# Fitting a nanobody to WDR55

The surface this nanobody covers on Arabidopsis thaliana WD repeat-containing protein 55 (WDR55) consists mostly of loops, with a few strand residues among them. It mixes charged, polar and nonpolar side chains.

Target sequence: MEIDLGANAFGIDFHPSTNLVAAGLIDGHLHLYRYDSDSSLVRERKVRAHKESCRAVRFIDDGQRIVTASADCSILATDVETGAQVAHLENAHEDAVNTLINVTETTIASGDDKGCVKIWDTRQRSCSHEFNAHEDYISGMTFASDSMKLVVTSGDGTLSVCNLRTSKVQSQSEFSEDELLSVVIMKNGRKVICGTQNGTLLLYSWGFFKDCSDRFVDLAPNSVDALLKLDEDRLITGCDNGIISLVGILPNRIIQPIGSHDYPIEDLALSHDKKFLGSTAHDSMLKLWNLEEILEGSNVNSGNASGAAEDSDSDNDGMDLDNDPSKSSKGSKRKTKSKANTLNATNNFFADL

Starting nanobody: DVQLVESGGGLVQPGGSLRLSCAASGFTFSRYYVGWFRQAPGKEREFIGAISYSGGSTYYAVSEKGRFTISRDNSKNTLYLQMNSLRPEDTAVYYCAAQKRYFLGYPYEYDYWGQGTLVTVSS

This is the structural model for those sequences.
């Protein structure tokens, strides 16, 4: 199901318990949509959250509020039911804020275009930590709750690990020869996966962040602007060729296509029940993909092994095709890769044309 | 120290072809998305198309699809625009532009701009 937002969206987040999805738009608006399983996608609310682009969006407080971050350097909290502003941090950063993630129930992290990362207490509305490990925009963040460590990627081509217990940057990688655009933690915390501008996925072993331990180079040579953890063995890629793919990690392979836009993918998110994948791109579209149907169709084709005498080829999957845009001129170009995979673990085929 | 320099503009007859070049220096060209814009007299700057830093993906404004071809050569730090079947309404100053992030058609999102080259289509 899909809807034209009327402008490009930077960020997308799903409500933690209901069928709501929020989008932050390049024109500074915050949109809230209600969806159902029958492909109904209806705008429930439109809020002028910021004067400049709304670069990131996250639900907080069990979905009672939405936090937005903007190129205007501010962070805003909006009440979901009323649409009213409930908090405004006008100078949250010195530069455009392009990333947000949930850290704990009462804390969020934000990253800006100059490499500053801040941790905010949402109840006190105050900055509790600040990290300045990077020399270029923050592209992605993901949090390891068991160790209280934030993994941060940057356009400077490095990854850093910020220890929230000690308030120190614990590790920083060597330059990876390319910009790091996206990041997830997988394999029960043992691997950190980064998407790059050239289309390679870099795999880092936890605790050994100097250089990557493996590279996945079989994706098309298109930037991997979005990564989303599906489970401990599979992730979803969103690339600047508009292709969304399901990808396996160790063994590294493209499992199947999920969907596409005609324009570069900007952000990906999973619904609270994992039934829908939400995608935004530079086509002003919000698309929701029914993952249960897409992945069930794959399973059904695999299950034909019961008729093994005649059509047992696992290769003959019916779906067989695989699976995955200023302020200051530089500052305004930052991608809003704020969505680290917050969900608990709880096969060909780019046909690149 | 950053420079984008367009060349290859000039006078061409309707139905003719022209190839524009944009030479880049002072930054790592292969890490930038690059594109072409044009501005006719008295009009807003108009998006023509853009190409990914690797050249793997190209995007064109709907009105220009099929007549114009964008390409790049990262070994020469050069962006190209091949224009075919030119019309008098293609008369404009043509600009190349570069951005680190990929925001199609949004001029204020581009980091660097060239000075422009004039293309005149007339008999």
């Amino acid at each position: 199901m899909e809807i034209d937002l009327g402008a490009n969206a930077f960020g997308i987040d799903f409500h933690p318990s209901t069928n709501l999805v929020a989008a932050g738009l390049i024109d500074g608006h915050l949109h809230l949509y209600r969806y159902d399983s029958d492909s109904s996608l209806v705008r429930e609310r439109k809020v002028r959250a910021h004067k400049e682009s709304c670069r990131a969006v996250r639900f907080i407080d069990d979905g009672q509020r939405i936090v937005t971050a903007s190129a205007d350097c501010s962070i805003l909290a909006t009440d979901v039911e009323t649409g009213a502003q409930v908090a405004h941090l006008e100078n949250a950063h010195e530069d455009a804020v392009n990333t947000l993630i949930n850290v704990t129930e009462t804390t969020i992290a934000s990253g800006d275009d100059k490499g500053c990362v801040k941790i905010w207490d949402t109840r006190q509305r105050s900055c509790s930590h600040e990290f300045n490990a990077h020399e270029d925009y923050i592209s992605g963040m993901t949090f390891a709750s068991d160790s209280m460590k934030l993994v941060v990627t940057s356009g400077d081509g490095t990854l850093s690990v910020c220890n929230l217990r000690t308030s120190k940057v614990q590790s920083q990688s060597e330059f990876s020869e390319d910009e790091l655009l996206s990041v997830v933690i997988m394999k029960n915390g043992r691997k950190v996966i980064c998407g790059t501008q050239n289309g390679t996925l870099l795999l880092y072993s936890w605790g050994f962040f100097k250089d990557c331990s493996d590279r996945f180079v079989d994706l098309a040579p298109n930037s991997v602007d979005a990564l989303l953890k599906l489970d401990e063995d599979r992730l979803i890629t969103g690339c600047d060729n508009g292709i969304i793919s399901l990808v396996g990690i160790l063994p590294n392979r493209i499992i199947q296509p999920i969907g596409s836009h005609d324009y570069p993918i900007e952000d990906l998110a999973l619904s609270h029940d994992k039934k829908f994948l939400g995608s935004t791109a530079h086509d002003s579209m919000l698309k929701l993909w029914n993952l249960e149907e897409i992945l069930e169709g794959s399973n059904v084709n695999s299950g034909n092994a019961s008729g093994a005498a005649e059509d047992s080829d696992s290769d003959n999957d019916g779906m067989d095709l695989d699976n995955d845009p200023s302020k200051s001129s530089k500052g305004s170009k930052r991608k809003t890769k704020s969505k680290a995979n917050t969900l608990n673990a709880t096969n060909n085929f780019f046909a690149d044309l | 120290d950053v420079q984008l320099v367009e060349s290859g503009g000039g006078l061409v007859q309707p139905g003719g072809s022209l190839r524009l070049s944009c030479a880049a220096s002072g930054f790592t060209f292969s890490r930038y998305y690059v594109g072409w814009f044009r501005q006719a007299p008295g009009k807003e700057r108009e998006f023509i198309g853009a190409i990914s830093y690797s050249g793997g993906s190209t995007y064109y404004a709907v009105s220009e699809k099929g007549r114009f071809t964008i390409s790049r050569d990262n070994s020469k730090n050069t962006l190209y625009l091949q224009m075919n079947s030119l019309r008098p309404e293609d008369t404009a100053v043509y600009y190349c532009a570069a951005q680190k992030r990929y925001f199609l058609g949004y001029p204020y999102e581009y980091d660097y701009w060239g000075q422009g080259t004039l293309v005149t289509v007339s008999s």

Every structure and binding effect here comes from computation rather than measurement. Numbering runs sequentially along each chain, not by an antibody scheme. Each candidate is built from, and compared with, the working design: the best so far, initially the starting nanobody.

## G105S

Q: Is G105S something I'd regret ordering, binding-wise?

A: It costs nothing, but predicted binding stays equally poor. With or without a hydroxyl at this CDR3 position, the binder has no reliable placement, so there are no contacts to interpret. The change is dropped.

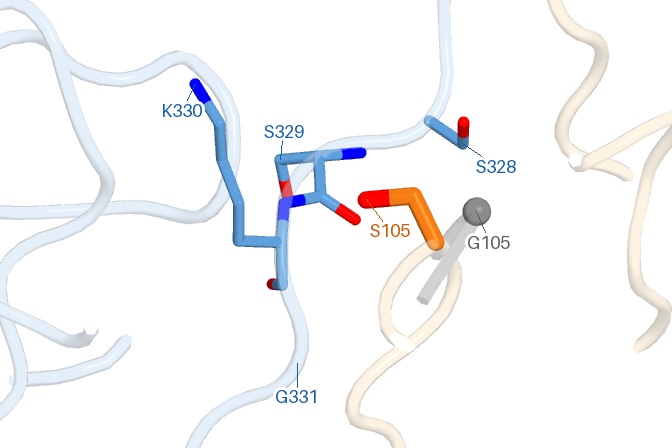
G105S, with the old residue gray, the new one orange and target S328 to G331 blue. The close-ups each come from a single predicted structure, whose polar contacts are dashed; the text goes by what most predictions agree on, which may be fewer bonds.

## A50R+L104S+P107T

Q: Should I prioritize A50R+L104S+P107T when choosing binders to make?

A: No particular reason; the prediction is just as poor. Adding charge to CDR2 and polarity to CDR3 still yields no convincing complex. The starting design stays.

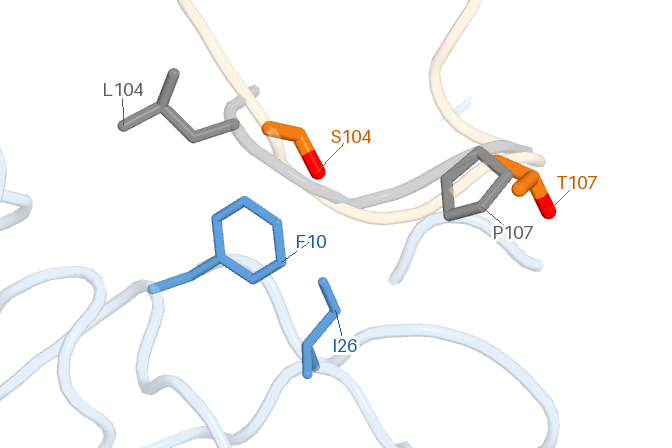
L104S+P107T near target F10 and I26, with the old binder overlaid on the new pose.

## S54T+K100R

Q: True or false: S54T+K100R changes binding very little.

A: False; predicted binding improves greatly, and a well-defined interface appears. In CDR2, T54 hydrogen-bonds to the backbone of target P221. In CDR3, R100 forms salt bridges with target D136 and E179.

Arginine's broad charged group may span these acids better than lysine can, while threonine's branching may steady its loop. Neither change is tested alone, and both enter the working design.

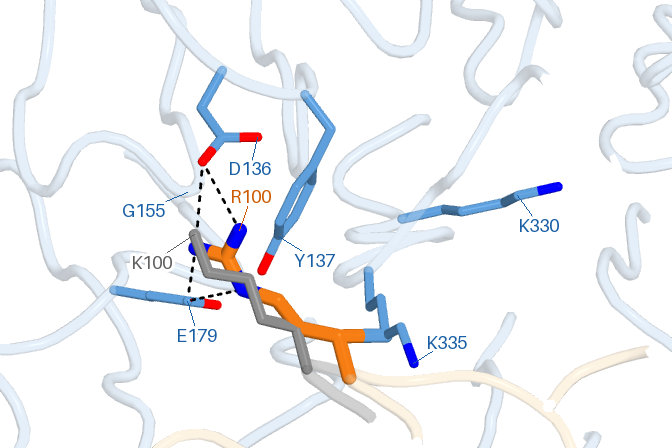
K100R with target D136, Y137, G155 and E179.

## G56T+Y59L+R100Q+Y106I

Q: After G56T+Y59L+R100Q+Y106I, how well does this binder bind?

A: Probably far less well, with no dependable modelled pose. Neutral glutamine cannot keep R100's salt bridges. In CDR2, leucine replaces Y59, which hydrogen-bonds to target D240's backbone and rests against target Y263 and P264.

Binder Y106 lies against target N8 and I26, whereas binder G56 only grazes the surface. Several losses could contribute, and the candidate is rejected.

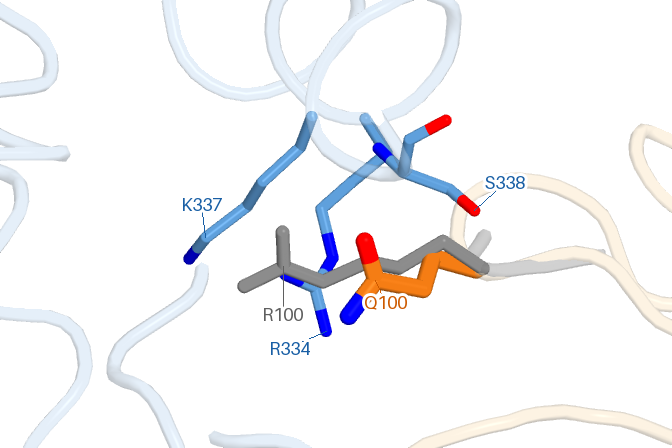
R100Q near target R334, K337 and S338, with the old binder overlaid on the new pose.

## R101Y+F103L+Y108S

Q: Would I regret ordering R101Y+F103L+Y108S?

A: Probably; predicted binding gets much worse and the placement becomes uncertain. In the working design's CDR3, R101 hydrogen-bonds to target Y137 and pairs with target D225. Binder F103 nestles among target residues including F10, I26 and H282, and binder Y108 also meets I26. Losing the charge or either ring could explain the fall. Nothing is kept.

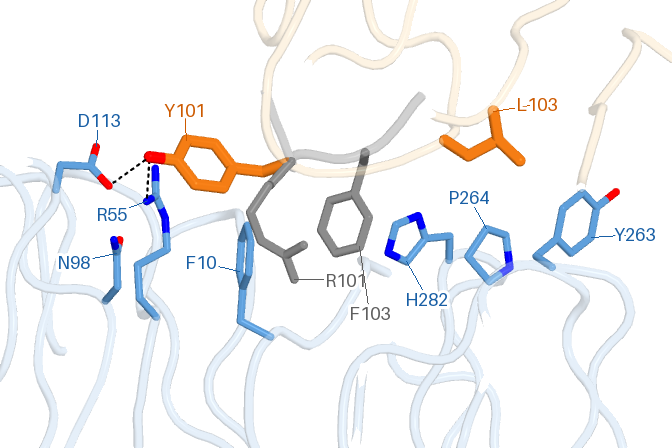
R101Y+F103L near target F10, R55, D113 and H282, with the old binder overlaid on the new pose.

## T54S+L104S+P107T

Q: Does T54S+L104S+P107T deserve priority?

A: No; predicted binding falls sharply, leaving no trustworthy pose. Serine could in principle keep binder T54's hydrogen bond, but lacks its methyl group. Binder L104 gives up the hydrophobic bulk that meets target P264. Binder P107 has no lasting contact, though it may stiffen CDR3. These effects cannot be separated, and the working design stays.

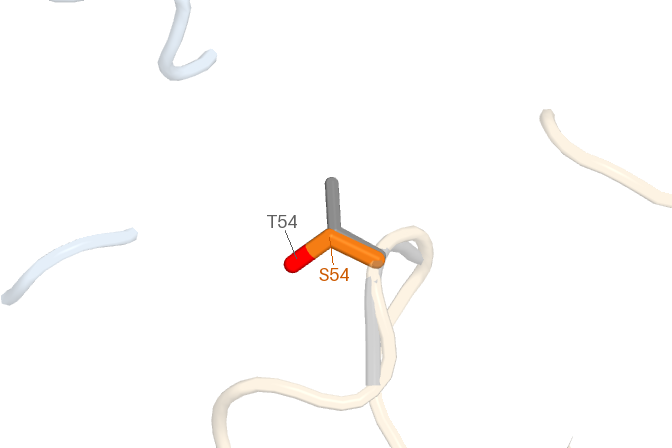
T54S, with the old binder overlaid on the new pose and no target residue close enough to draw.

## T54S+S57R

Q: True or false: compared with the working design, T54S+S57R changes binding very little.

A: False; predicted binding deteriorates badly, and the pose is again unresolved. Binder S57 in CDR2 hydrogen-bonds to target N222 and sits against target N241, where arginine may be too bulky. T54S also features in the previous collapse, making it a suspect without proving it responsible. Both are discarded.

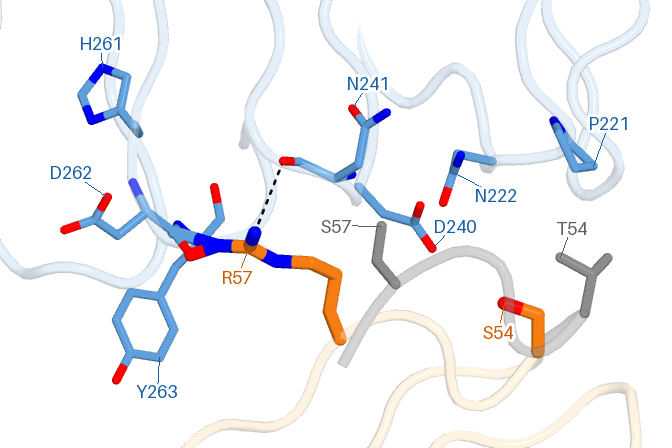
T54S+S57R with target P221, N222, D240 and N241.

## S30K+G35S+Y53R+L104I

Q: After S30K+G35S+Y53R+L104I, how well does the nanobody bind?

A: Far better, by prediction. In CDR2, R53 keeps tyrosine's contact with target Q197 and turns packing against target S223 into a hydrogen bond. Binder I104 trades target P264 for Y263 and H282, hydrogen-bonding to H282 through its own backbone. In CDR1, K30 only brushes target Q197, and S35 has no stable target partner.

The pose shifts, pairing binder R101 with target D113 and bringing binder R31 against Q197, while binder Y59 loses packing with target D240. The gain may therefore reflect a better overall fit. All four changes carry forward.

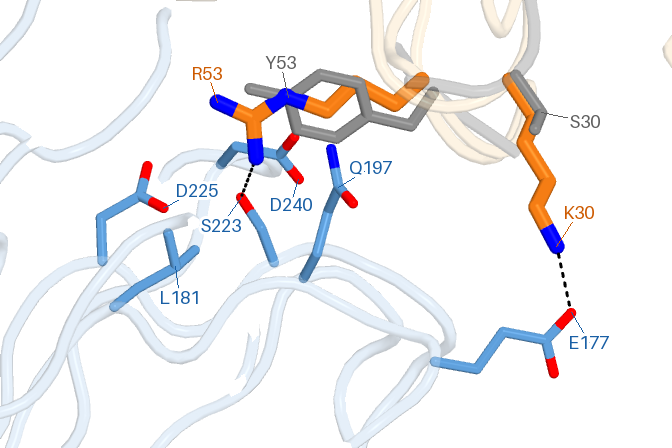
S30K+Y53R with target E177, Q197, S223 and D225.

## K30S+G55Y+Y108S

Q: Is K30S+G55Y+Y108S an order I'd regret?

A: Probably; predicted binding gets worse. The new CDR2 tyrosine reaches target P221, but the binder moves: its T54 stops packing there, and its R31 loses a hydrogen bond to target E177's backbone. Binder positions 30 and 108 have little contact to lose, so Y55 may be displacing its neighbor, though it is not tested alone. The candidate is set aside.

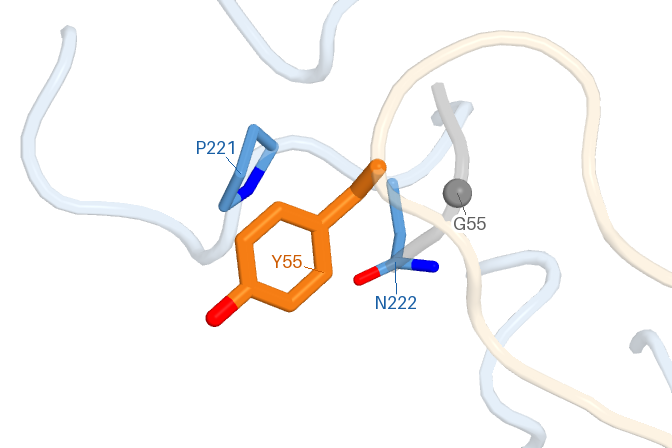
G55Y with target P221 and N222.

## K30S+R101Y+Y108S

Q: Should I prioritize making K30S+R101Y+Y108S?

A: No; predicted binding drops steeply. Binder Y101 still meets target Y137 and reaches target K333 and R334, but cannot reproduce arginine's salt bridge with target D113. The pose shifts, and the same binder R31 and T54 contacts disappear, this time without G55Y. A new hydrogen bond from binder S30's backbone to target Q197 apparently does not compensate. The working design stands.

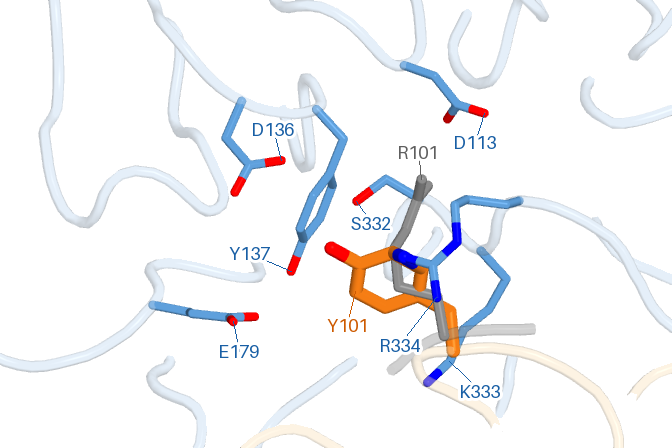
R101Y with target D113, Y137, K333 and R334.

## R31K+Y33W+E109Y

Q: True or false: R31K+Y33W+E109Y leaves binding essentially unchanged.

A: False, narrowly; predicted binding improves slightly. In CDR1, W33 gives up tyrosine's hydrogen bond to target D240 but lies against both D240 and P264. Binder K31 loses arginine's hydrogen bonds to target E177 and Q197. In CDR3, Y109 meets target I26, a nonpolar partner that plausibly suits a ring better than glutamate.

As the pose adjusts, binder T54 gains target N198 while some other contacts lapse. These trade-offs may explain the small margin. All three changes are kept.

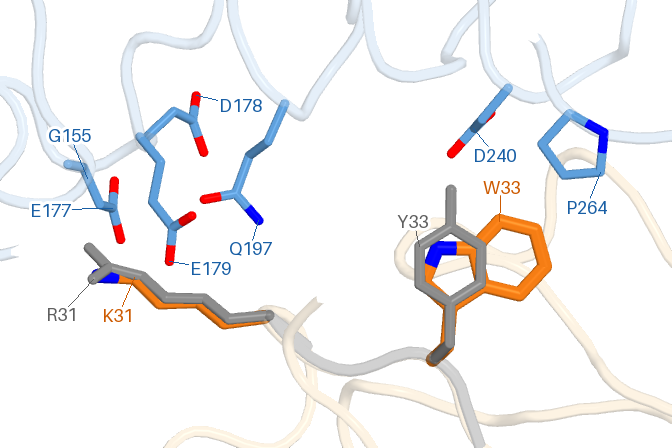
R31K+Y33W with target E177, Q197, D240 and P264.

## W33F

Q: After W33F, how well does this binder bind?

A: Probably about as well, the prediction suggests. The smaller ring keeps target D240 but no longer reaches P264. Elsewhere, gains and losses seem to balance: for example, binder K31 gains a hydrogen bond to target E177's backbone while binder K30 loses its salt bridge to that residue. W33 stays.

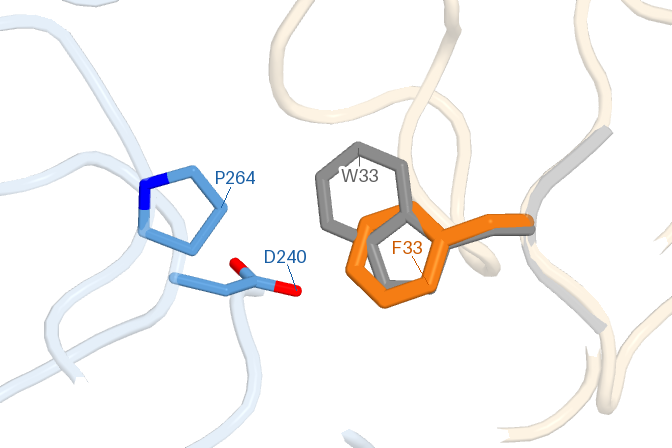
W33F with target D240 and P264.

## K30S+V62D+Y108E

Q: Binding-wise, would I regret ordering K30S+V62D+Y108E?

A: Not really; predicted binding is about the same. Serine removes binder K30's salt bridge with target E177, suggesting that this pairing adds little. Framework position 62 and CDR3 position 108 make no persistent target contact before or after. The changes are not adopted.

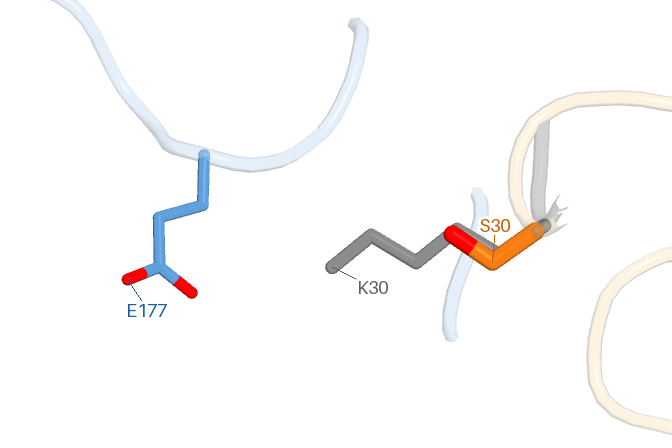
K30S with target E177.

## K30S+I104F+Y108S

Q: Should K30S+I104F+Y108S be high on my list?

A: No; predicted binding falls. Binder F104 lies against target Y263, P264 and H282 but lacks isoleucine's backbone hydrogen bond to H282. The salt bridge to target E177 goes too, and in the shifted pose binder T54 and S57 lose packing with target N198 and N241, respectively. The larger ring may push the binder out of place, although the accompanying changes could contribute. None is kept.

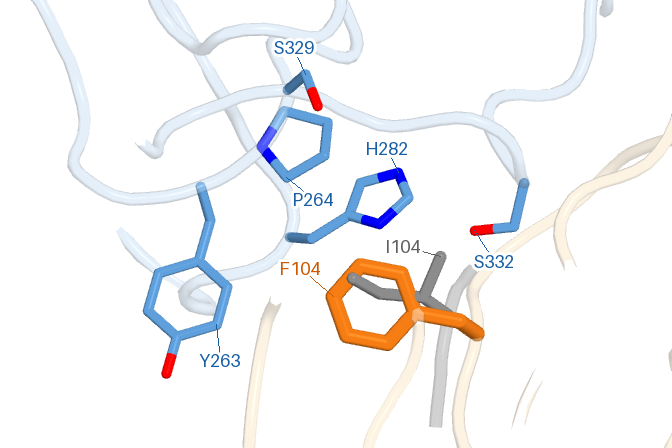
I104F with target Y263, P264 and H282.

## The resulting design

The best design overall carries S30K+R31K+Y33W+G35S+Y53R+S54T+K100R+L104I+E109Y. It has a confidently modelled interface and is predicted to bind far better than the start.

Final sequence: DVQLVESGGGLVQPGGSLRLSCAASGFTFKKYWVSWFRQAPGKEREFIGAISRTGGSTYYAVSEKGRFTISRDNSKNTLYLQMNSLRPEDTAVYYCAAQRRYFIGYPYYYDYWGQGTLVTVSS

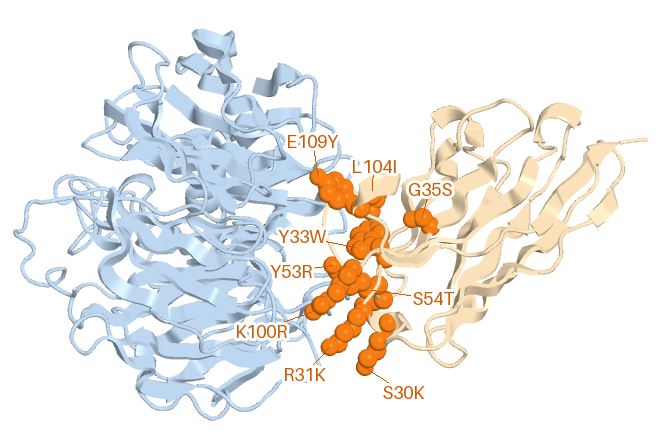
The whole final complex, with the target pale blue, the binder pale orange and side chains that differ from the start as orange spheres.

## What WDR55 wants from a binder

Most changes come in groups, so these preferences are inferences. In CDR3, the predictions favor arginines at 100, facing target D136 and E179, and at 101, facing target D113. Aromatic residues at binder 102, 103, 106 and 109 cover the patch around target F10 and I26, while isoleucine at 104 fits beside target Y263 and P264.

In CDR2, they favor arginine at 53 by target Q197, threonine at 54 by target P221, a small hydrogen-bonding residue at 57 by target N222, and tyrosine at 59 by target D240 and Y263. In CDR1, either tryptophan or phenylalanine serves at 33, and the charge at 30 looks dispensable.

The predictions disfavor combinations that neutralize binder 100 or 101, remove the rings at 59 or 103, shrink T54, add bulk at 55 or 57, or put serine or phenylalanine at 104. Y108S also warrants caution: every candidate carrying it is predicted to bind less well, though that position's sparse contacts offer little explanation.